# Minibinder design against a Myxococcia pseudouridine synthase domain

A tryptophan on a loop, set among arginines and beside a helix, is the most distinctive residue of this site. The target is a pseudouridine synthase RsuA/RluA-like domain-containing protein from Myxococcia, and the binder is an 83-residue miniprotein that meets it with two helices. Every structure and binding effect here is computed, not measured.

Target sequence: MTLAVLYQDEHLAAVDKPAGRLVIPGRGAPERTVQAEAEEALGRLWVVHRLDRGTSGVLLFARSAAAHRALNLAFDRHEVEKRYLALVRGAPPTEARLDAAIAPARRGRMRPARPGEERGKAAVTRVRLLEAFPARPPLPALALVEARPETGRTHQIRVHLAWAGTPLAVDPDYGDAGPLTGEGGAVLLARTPLHAAGLALRHPISGAPLAIEAPLPEDLARTLAAAGATTP

Starting binder: MEKYKLKFKVNIKSEKDKKDLEEGKKLFEEFFKDMGKELDIKLKYSEDGDGENEDAEVEFIYDFPKSERLDNYIANFKSSVLR

Predicted complex (target, then binder):
């Protein structure tokens, strides 16, 4: 198995999902999912939340029926604290609370709902600026932000960041399709630079506090180095 | 109307697969009941009975619109009984 295991016990397991992989089967051609690959090494796993294909980071599974029930309820009740790192274009404010409701759009996309739209579902993402990178050709102005979604709507962080005028540095659906390239045409990012850096929750069986973290992926690390190569 | 249906098949290779399928039905019906929603899972096994590789037809009958969590449950259910 090529998936890094971040945590496991008899009731749950977490892996570091690589970008480019689906968690469960999608609408396109069949492909080996993260659930299927993880099950080959860890046995039966139940999906309790998902990350987008292009998103990397902490992905949690239930291993027991009791954990499956408890984790689904915890996610539904917003009792799981989720922390993402995102690289955006532009200059976001120090802090923001992004609360546009989210509605379906065409071809599997999502969008901000219109006022009063029945299909709009409430969504809240809190965003904090971690570091700003002024434009440095060929790189545009970039910023690293921490995103903490309070809800889990499809494409929520991606739609909210675009709606705020600071889309992800690469996003084929909601911004610049990329790739983001550095000096000499080197490809730095070829996917949505969104990383599920951590989950904090109560263990579904013991009730003990549990925090699970994924390391910064190499493509984000490389891009941040390129964006901030200027010596302080 | 307020009832939705989804059908699919799962391959049954053993009595263990049948038991897993029946347990999956019970587990998932109980979970939706705990959330105040209805999910009824109908299982139809092949009446040929002698083959080791038989399909069971599974039908989800439910009273709520499709949601992100329903896709998770379908994937989990198939994973529980598919090899």
């Amino acid at each position: 198995m090529t998936l890094a295991v971040l945590y496991q016990d008899e009731h749950l397991a977490a892996v570091d999902k690589p970008a480019g992989r689906l968690v469960i089967p999608g609408r396109g051609a069949p492909e080996r999912t993260v659930q299927a690959e993880a099950e080959e090494a860890l046995g039966r796993l139940w999906v309790v939340h998902r990350l987008d294909r292009g998103t990397s980071g902490v992905l949690l599974f239930a291993r027991s029926a009791a954990a499956h029930r408890a984790l689904n309820l915890a996610f539904d009740r917003h009792e799981v604290e989720k922390r993402y790192l995102a690289l955006v274009r532009g200059a976001p404010p120090t802090e923001a609370r992004l609360d546009a409701a989210i509605a379906p759009a065409r071809r599997g996309r999502m969008r901000p709902a219109r006022p009063g739209e029945e299909r709009g579902k409430a969504a809240v993402t809190r965003v904090r600026l971690l570091e700003a990178f002024p434009a440095r050709p060929p790189l545009p102005a970039l910023a690293l932000v921490e995103a903490r979604p309070e809800t889990g709507r499809t494409h929520q962080i991606r739609v909210h960041l675009a709606w705020a005028g600071t889309p992800l540095a690469v996003d084929p659906d909601y911004g610049d399709a990329g790739p983001l390239t550095g000096e000499g045409g080197a490809v730095l990012l070829a996917r949505t630079p969104l990383h599920a850096a951590g989950l904090a929750l109560r263990h579904p069986i013991s009730g003990a506090p549990l925090a699970i973290e994924a390391p910064l992926p190499e493509d984000l690390a490389r891009t941040l180095a390129a964006a901030g190569a200027t010596t302080p | 109307m307020e009832k939705y249906k989804l059908k699919f098949k799962v391959n049954i290779k053993s009595e263990k697969d049948k038991k897993d399928l029946e347990e999956g039905k019970k587990l998932f019906e109980e979970f939706f009941k705990d959330m105040g929603k209805e999910l009824d899972i109908k299982l139809k096994y092949s009446e040929d009975g002698d083959g080791e590789n038989e399909d069971a037809e599974v039908e989800f009958i439910y009273d709520f619109p499709k949601s992100e969590r329903l896709d998770n449950y379908i994937a989990n259910f198939k994973s529980s009984v598919l090899r």

1. The first candidate has isoleucine in place of Met35, a residue of the binder's first helix that only grazes target Asp76. Predicted binding is unchanged. Isoleucine rests against target Leu73, but binder Tyr73 loses contact with target His68, perhaps cancelling any gain. The starting design stays.

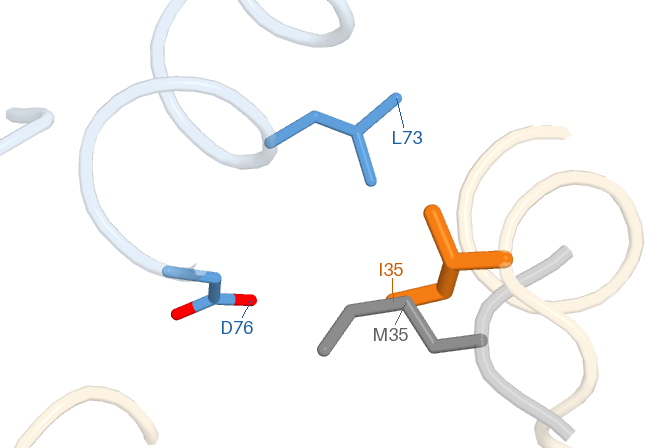
Isoleucine in place of binder Met35 near target Leu73 and Asp76, with the old side chain gray, the new one orange and target residues blue. Only one of the repeated predictions is pictured each time, with dashes for its possible hydrogen bonds; a bond that most other predictions lack is treated as absent in the text.

2. Aspartate goes in place of Asn76 on the binder's second helix. The asparagine lies against target Trp46 and Val47 and hydrogen-bonds to Gln35 and the Val47 backbone. The candidate comes out level in the prediction. It binds in a different pose, with the aspartate pairing with target Arg50 and hydrogen-bonding to Thr154, so the tie does not make the two residues interchangeable. Asn76 stays.

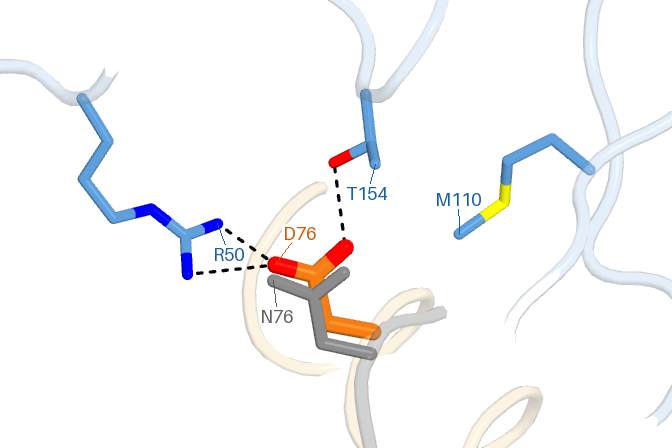
Overlay of aspartate in place of binder Asn76, with target Arg50, Met110 and Thr154.

3. This candidate has leucine in place of Phe31, which lies on the binder's first helix against target Arg69, Asn72 and Leu73. It is expected to be a stronger binder. Leucine sits on target Ala65 and His68, and binder Met35 now reaches target His68 and Arg69. The smaller side chain probably lets the helices settle together differently. This becomes the best design so far.

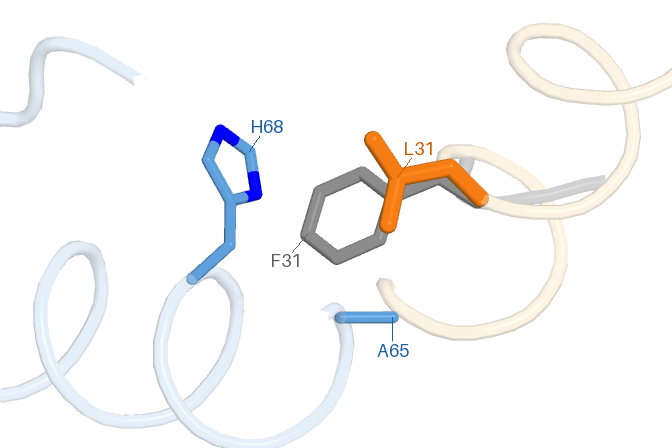
Overlay of leucine in place of binder Phe31, with target Ala65 and His68.

4. Isoleucine is tried in place of binder Met35, which now touches target His68 and Arg69. Predicted binding is reduced. Isoleucine trades both contacts for target Leu73, suggesting that a short, branched chain cannot follow the surface as methionine does. Met35 stays.

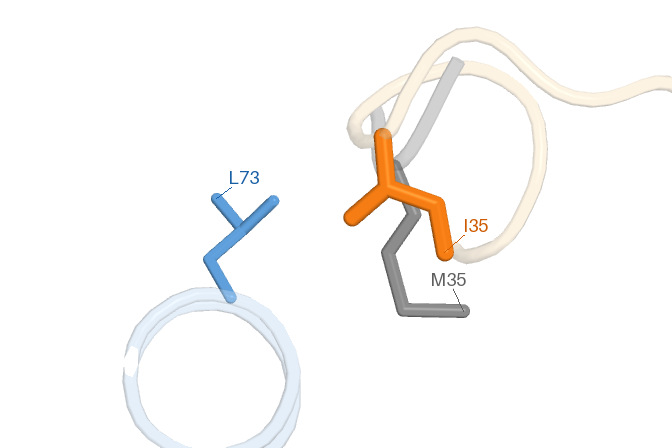
Overlay of isoleucine in place of binder Met35, with target Leu73.

5. Two binder substitutions arrive together: histidine in place of Leu31, which contacts target Ala65 and His68, and aspartate in place of Lys66, a loop residue with no lasting target contact. The pair comes out ahead in the prediction. Histidine lies against target Trp46 and Ala65 and hydrogen-bonds to His68, while binder Glu68 gains a salt bridge to target Arg153. Asp66 has no lasting contact either, but could favor this arginine-rich site through its charge. The two effects cannot be separated, and both substitutions are carried forward.

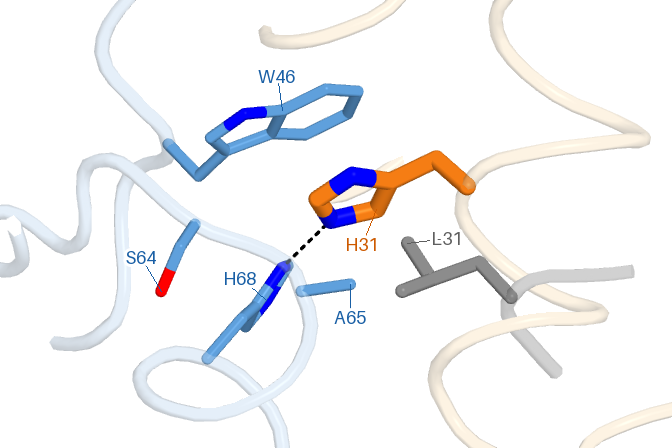
Histidine in place of binder Leu31, with target Trp46, Ser64, Ala65 and His68.

6. With His31 present, isoleucine goes in place of binder Met35, which spans target Ala65, His68 and Arg69. The candidate is expected to be a much weaker binder. Isoleucine touches only target Arg69, and binder His31 loses its hold on target Trp46, Ala65 and His68. Methionine seems to matter more as its contacts grow, and may help seat the histidine. It is retained.

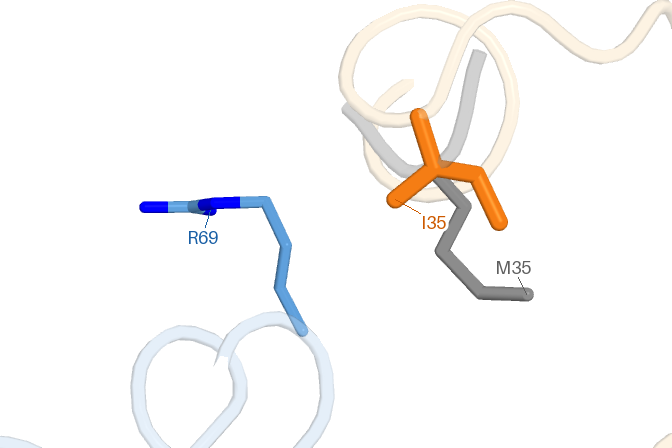
Overlay of isoleucine in place of binder Met35, with target Arg69.

7. Next is glutamine in place of Asn72, which sits on the binder's second helix, touching target Val47 and hydrogen-bonding to Arg50. This candidate falls behind in the prediction. The Val47 contact survives but the hydrogen bond does not, probably because the extra carbon misplaces the amide. Binder Asn72 stays.

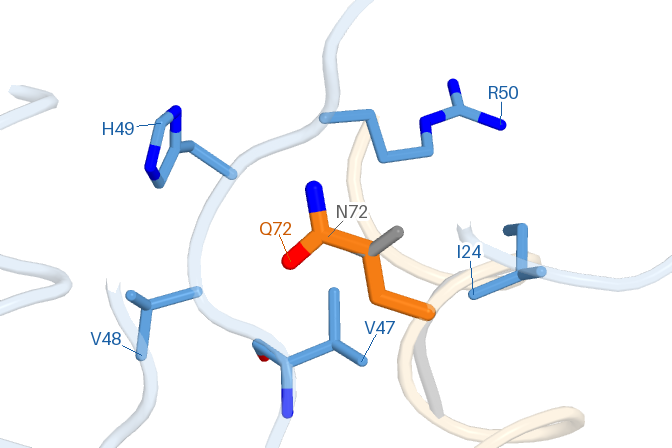
Glutamine in place of binder Asn72, with target Ile24, Val47, Val48, His49 and Arg50.

8. The binder receives valine in place of His31, which engages target Trp46, Ala65 and His68, and aspartate in place of Glu68, which forms salt bridges with target Lys121 and Arg153. Predicted binding is sharply reduced. The pose shifts: valine moves to target Arg69 and Asn72, aspartate exchanges the salt bridges for hydrogen bonds to target Arg50 and Thr154, and binder Met35 loses its packing. Either shorter side chain could be responsible, and neither is kept.

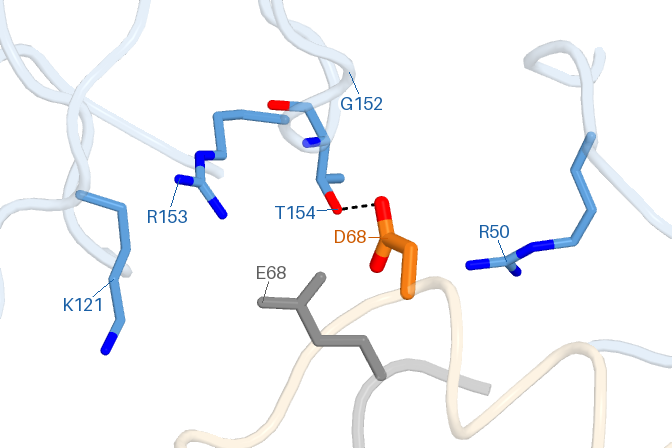
Aspartate in place of binder Glu68, with target Arg50, Lys121, Arg153 and Thr154.

9. Histidine goes in place of Phe28, which leans from the binder's first helix onto target Trp46. The prediction shows no real change in binding. Histidine makes the same contact, so either flat ring appears to serve. Phe28 stays.

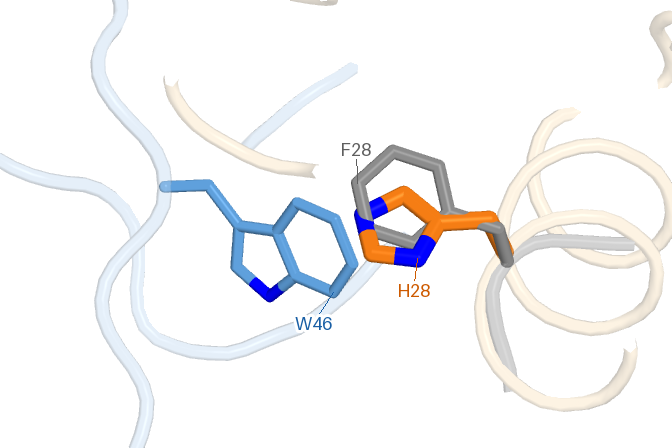
Histidine in place of binder Phe28, with target Trp46.

10. This candidate has phenylalanine in place of Ser80, which lies late in the binder's second helix and only brushes target Arg44. It is expected to be a weaker binder. The ring lies against Arg44 and the backbone hydrogen-bonds to it, so the contacts do not explain the loss. A bulky nonpolar group may simply suit this polar edge poorly. Ser80 stays.

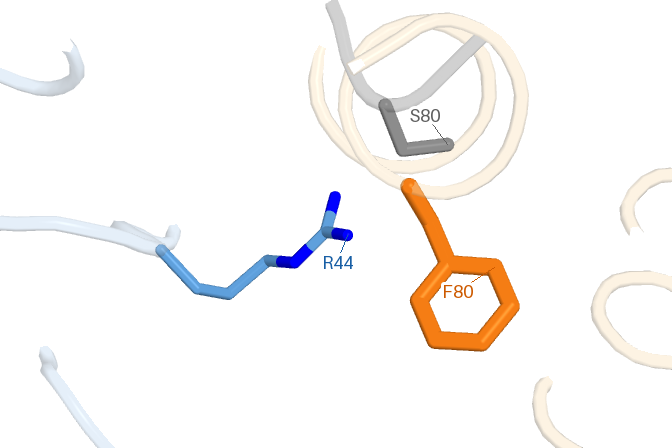
Phenylalanine in place of binder Ser80, with target Arg44.

11. Glycine goes in place of Ala75, whose methyl group points from the binder's second helix onto target Ile24. Predicted binding is improved. Glycine only skims target Ile24 and Pro25, but binder Asn76 exchanges its hydrogen bond to target Gln35 for one to the Leu45 backbone, and binder Ser79 reaches target Pro25. Glycine usually destabilizes a helix, yet here the missing methyl may allow a closer approach. This is now the best design so far.

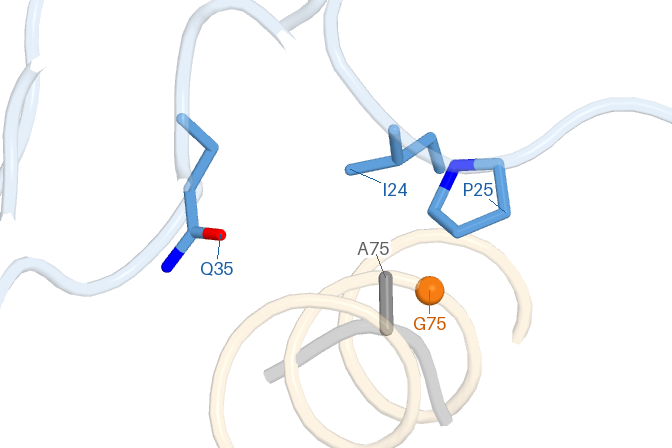
Glycine in place of binder Ala75, with target Ile24, Pro25 and Gln35.

12. Serine is tried in place of Arg69 on the binder's second helix. The arginine forms a salt bridge with target Asp76 and both touches and hydrogen-bonds to target Asn72. The candidate comes out behind in the prediction. Serine hardly reaches Asp76, and the loss of length and charge likely accounts for the result. Binder Arg69 stays.

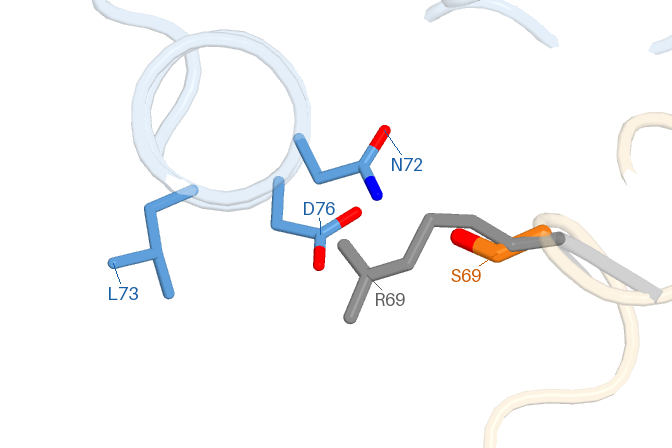
Serine in place of binder Arg69, with target Asn72, Leu73 and Asp76.

13. Alanine goes in place of binder Asn76, which rests on target Trp46 and Val47 and hydrogen-bonds to the backbone of Leu45 and Val47. Predicted binding is greatly reduced, and no reliable pose emerges. A methyl group cannot make those hydrogen bonds, which probably anchor the helix. Aspartate, tolerated earlier in another pose, could at least find other polar partners. Asn76 stays.

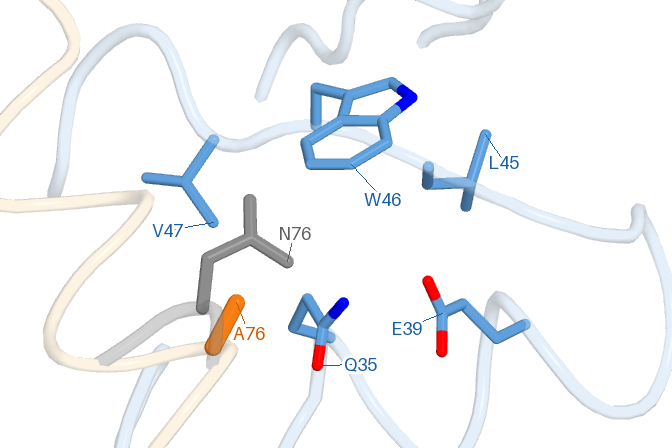
Overlay of alanine in place of binder Asn76, with target Leu45, Trp46 and Val47.

14. This candidate has tyrosine in place of binder His31, which fits against target Trp46, Ala65 and His68 and hydrogen-bonds to the last. It comes out far behind in the prediction, with its placement on the target uncertain. Tyrosine may be too large for this spot, consistent with phenylalanine sitting elsewhere in the starting design. His31 stays.

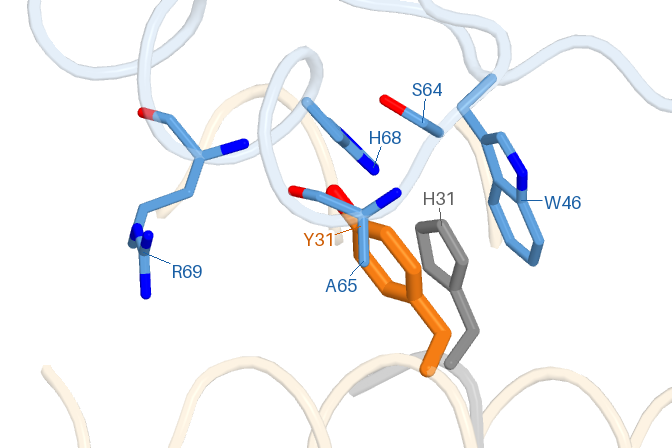
Overlay of tyrosine in place of binder His31, with target Trp46, Ala65 and His68.

15. Glutamate goes in place of binder Asn72, the partner of target Val47 and Arg50. A much weaker binder is expected, and the model finds no dependable pose. Although an acid near arginine looks attractive, glutamate shares glutamine's extra length and may also press a charge against the nonpolar Val47. The asparagine is retained.

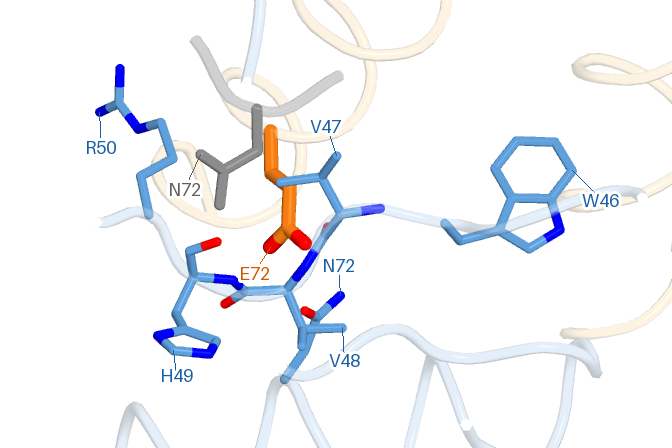
Overlay of glutamate in place of binder Asn72, with target Val47, His49 and Arg50.

16. With Gly75 present, histidine is tried in place of binder Phe28, still against target Trp46. Predicted binding is again unchanged. The ring contact persists, while binder Asn76 and Ser79 swap some partners with no evident net effect. Phe28 stays.

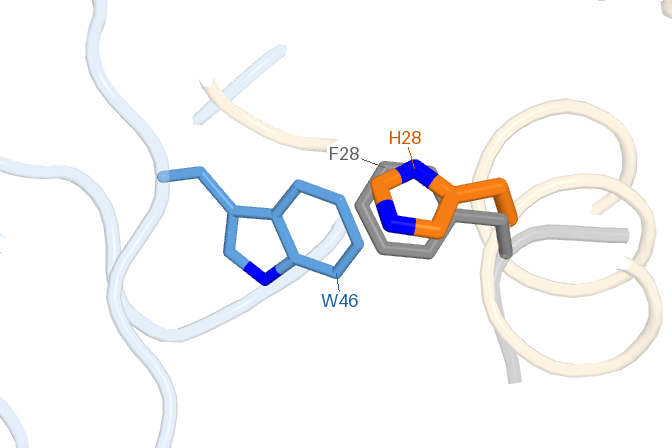
Histidine in place of binder Phe28, with target Trp46.

The best design overall is candidate 11, with histidine in place of Phe31, aspartate in place of Lys66 and glycine in place of Ala75. It is expected to be a much stronger binder than the starting design, and its interface is predicted with confidence.

Final binder: MEKYKLKFKVNIKSEKDKKDLEEGKKLFEEHFKDMGKELDIKLKYSEDGDGENEDAEVEFIYDFPDSERLDNYIGNFKSSVLR

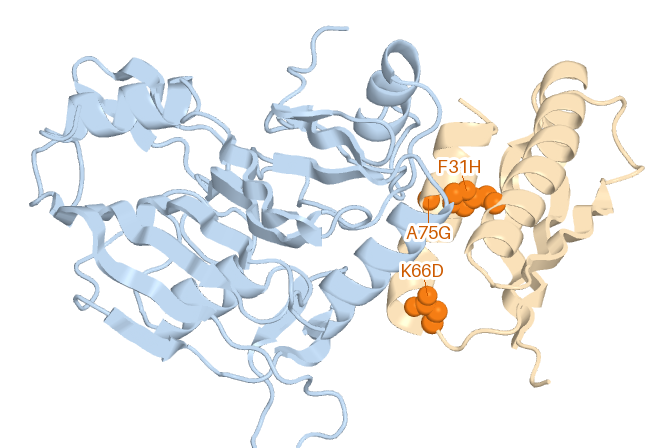
The final complex, with the target pale blue, the binder pale orange and side chains that differ from the start as orange spheres.

On the binder's first helix, the predictions favor a compact, hydrogen-bonding ring at position 31, between target Trp46 and His68. They also favor a long, flexible methionine at 35 along the target helix, while either phenylalanine or histidine serves at 28.

On the second helix, they favor asparagine at 76 to grip the target's loop backbone, asparagine at 72 to reach target Arg50, glycine at 75 opposite target Ile24, and arginine at 69 for target Asp76. Binder Glu68 pairs with target Lys121 and Arg153, though neither its contribution nor that of binder Asp66 is tested alone.

The predictions argue against tyrosine at 31, isoleucine at 35 once methionine is engaged, serine at 69, longer side chains at 72, alanine at 76 and phenylalanine at 80.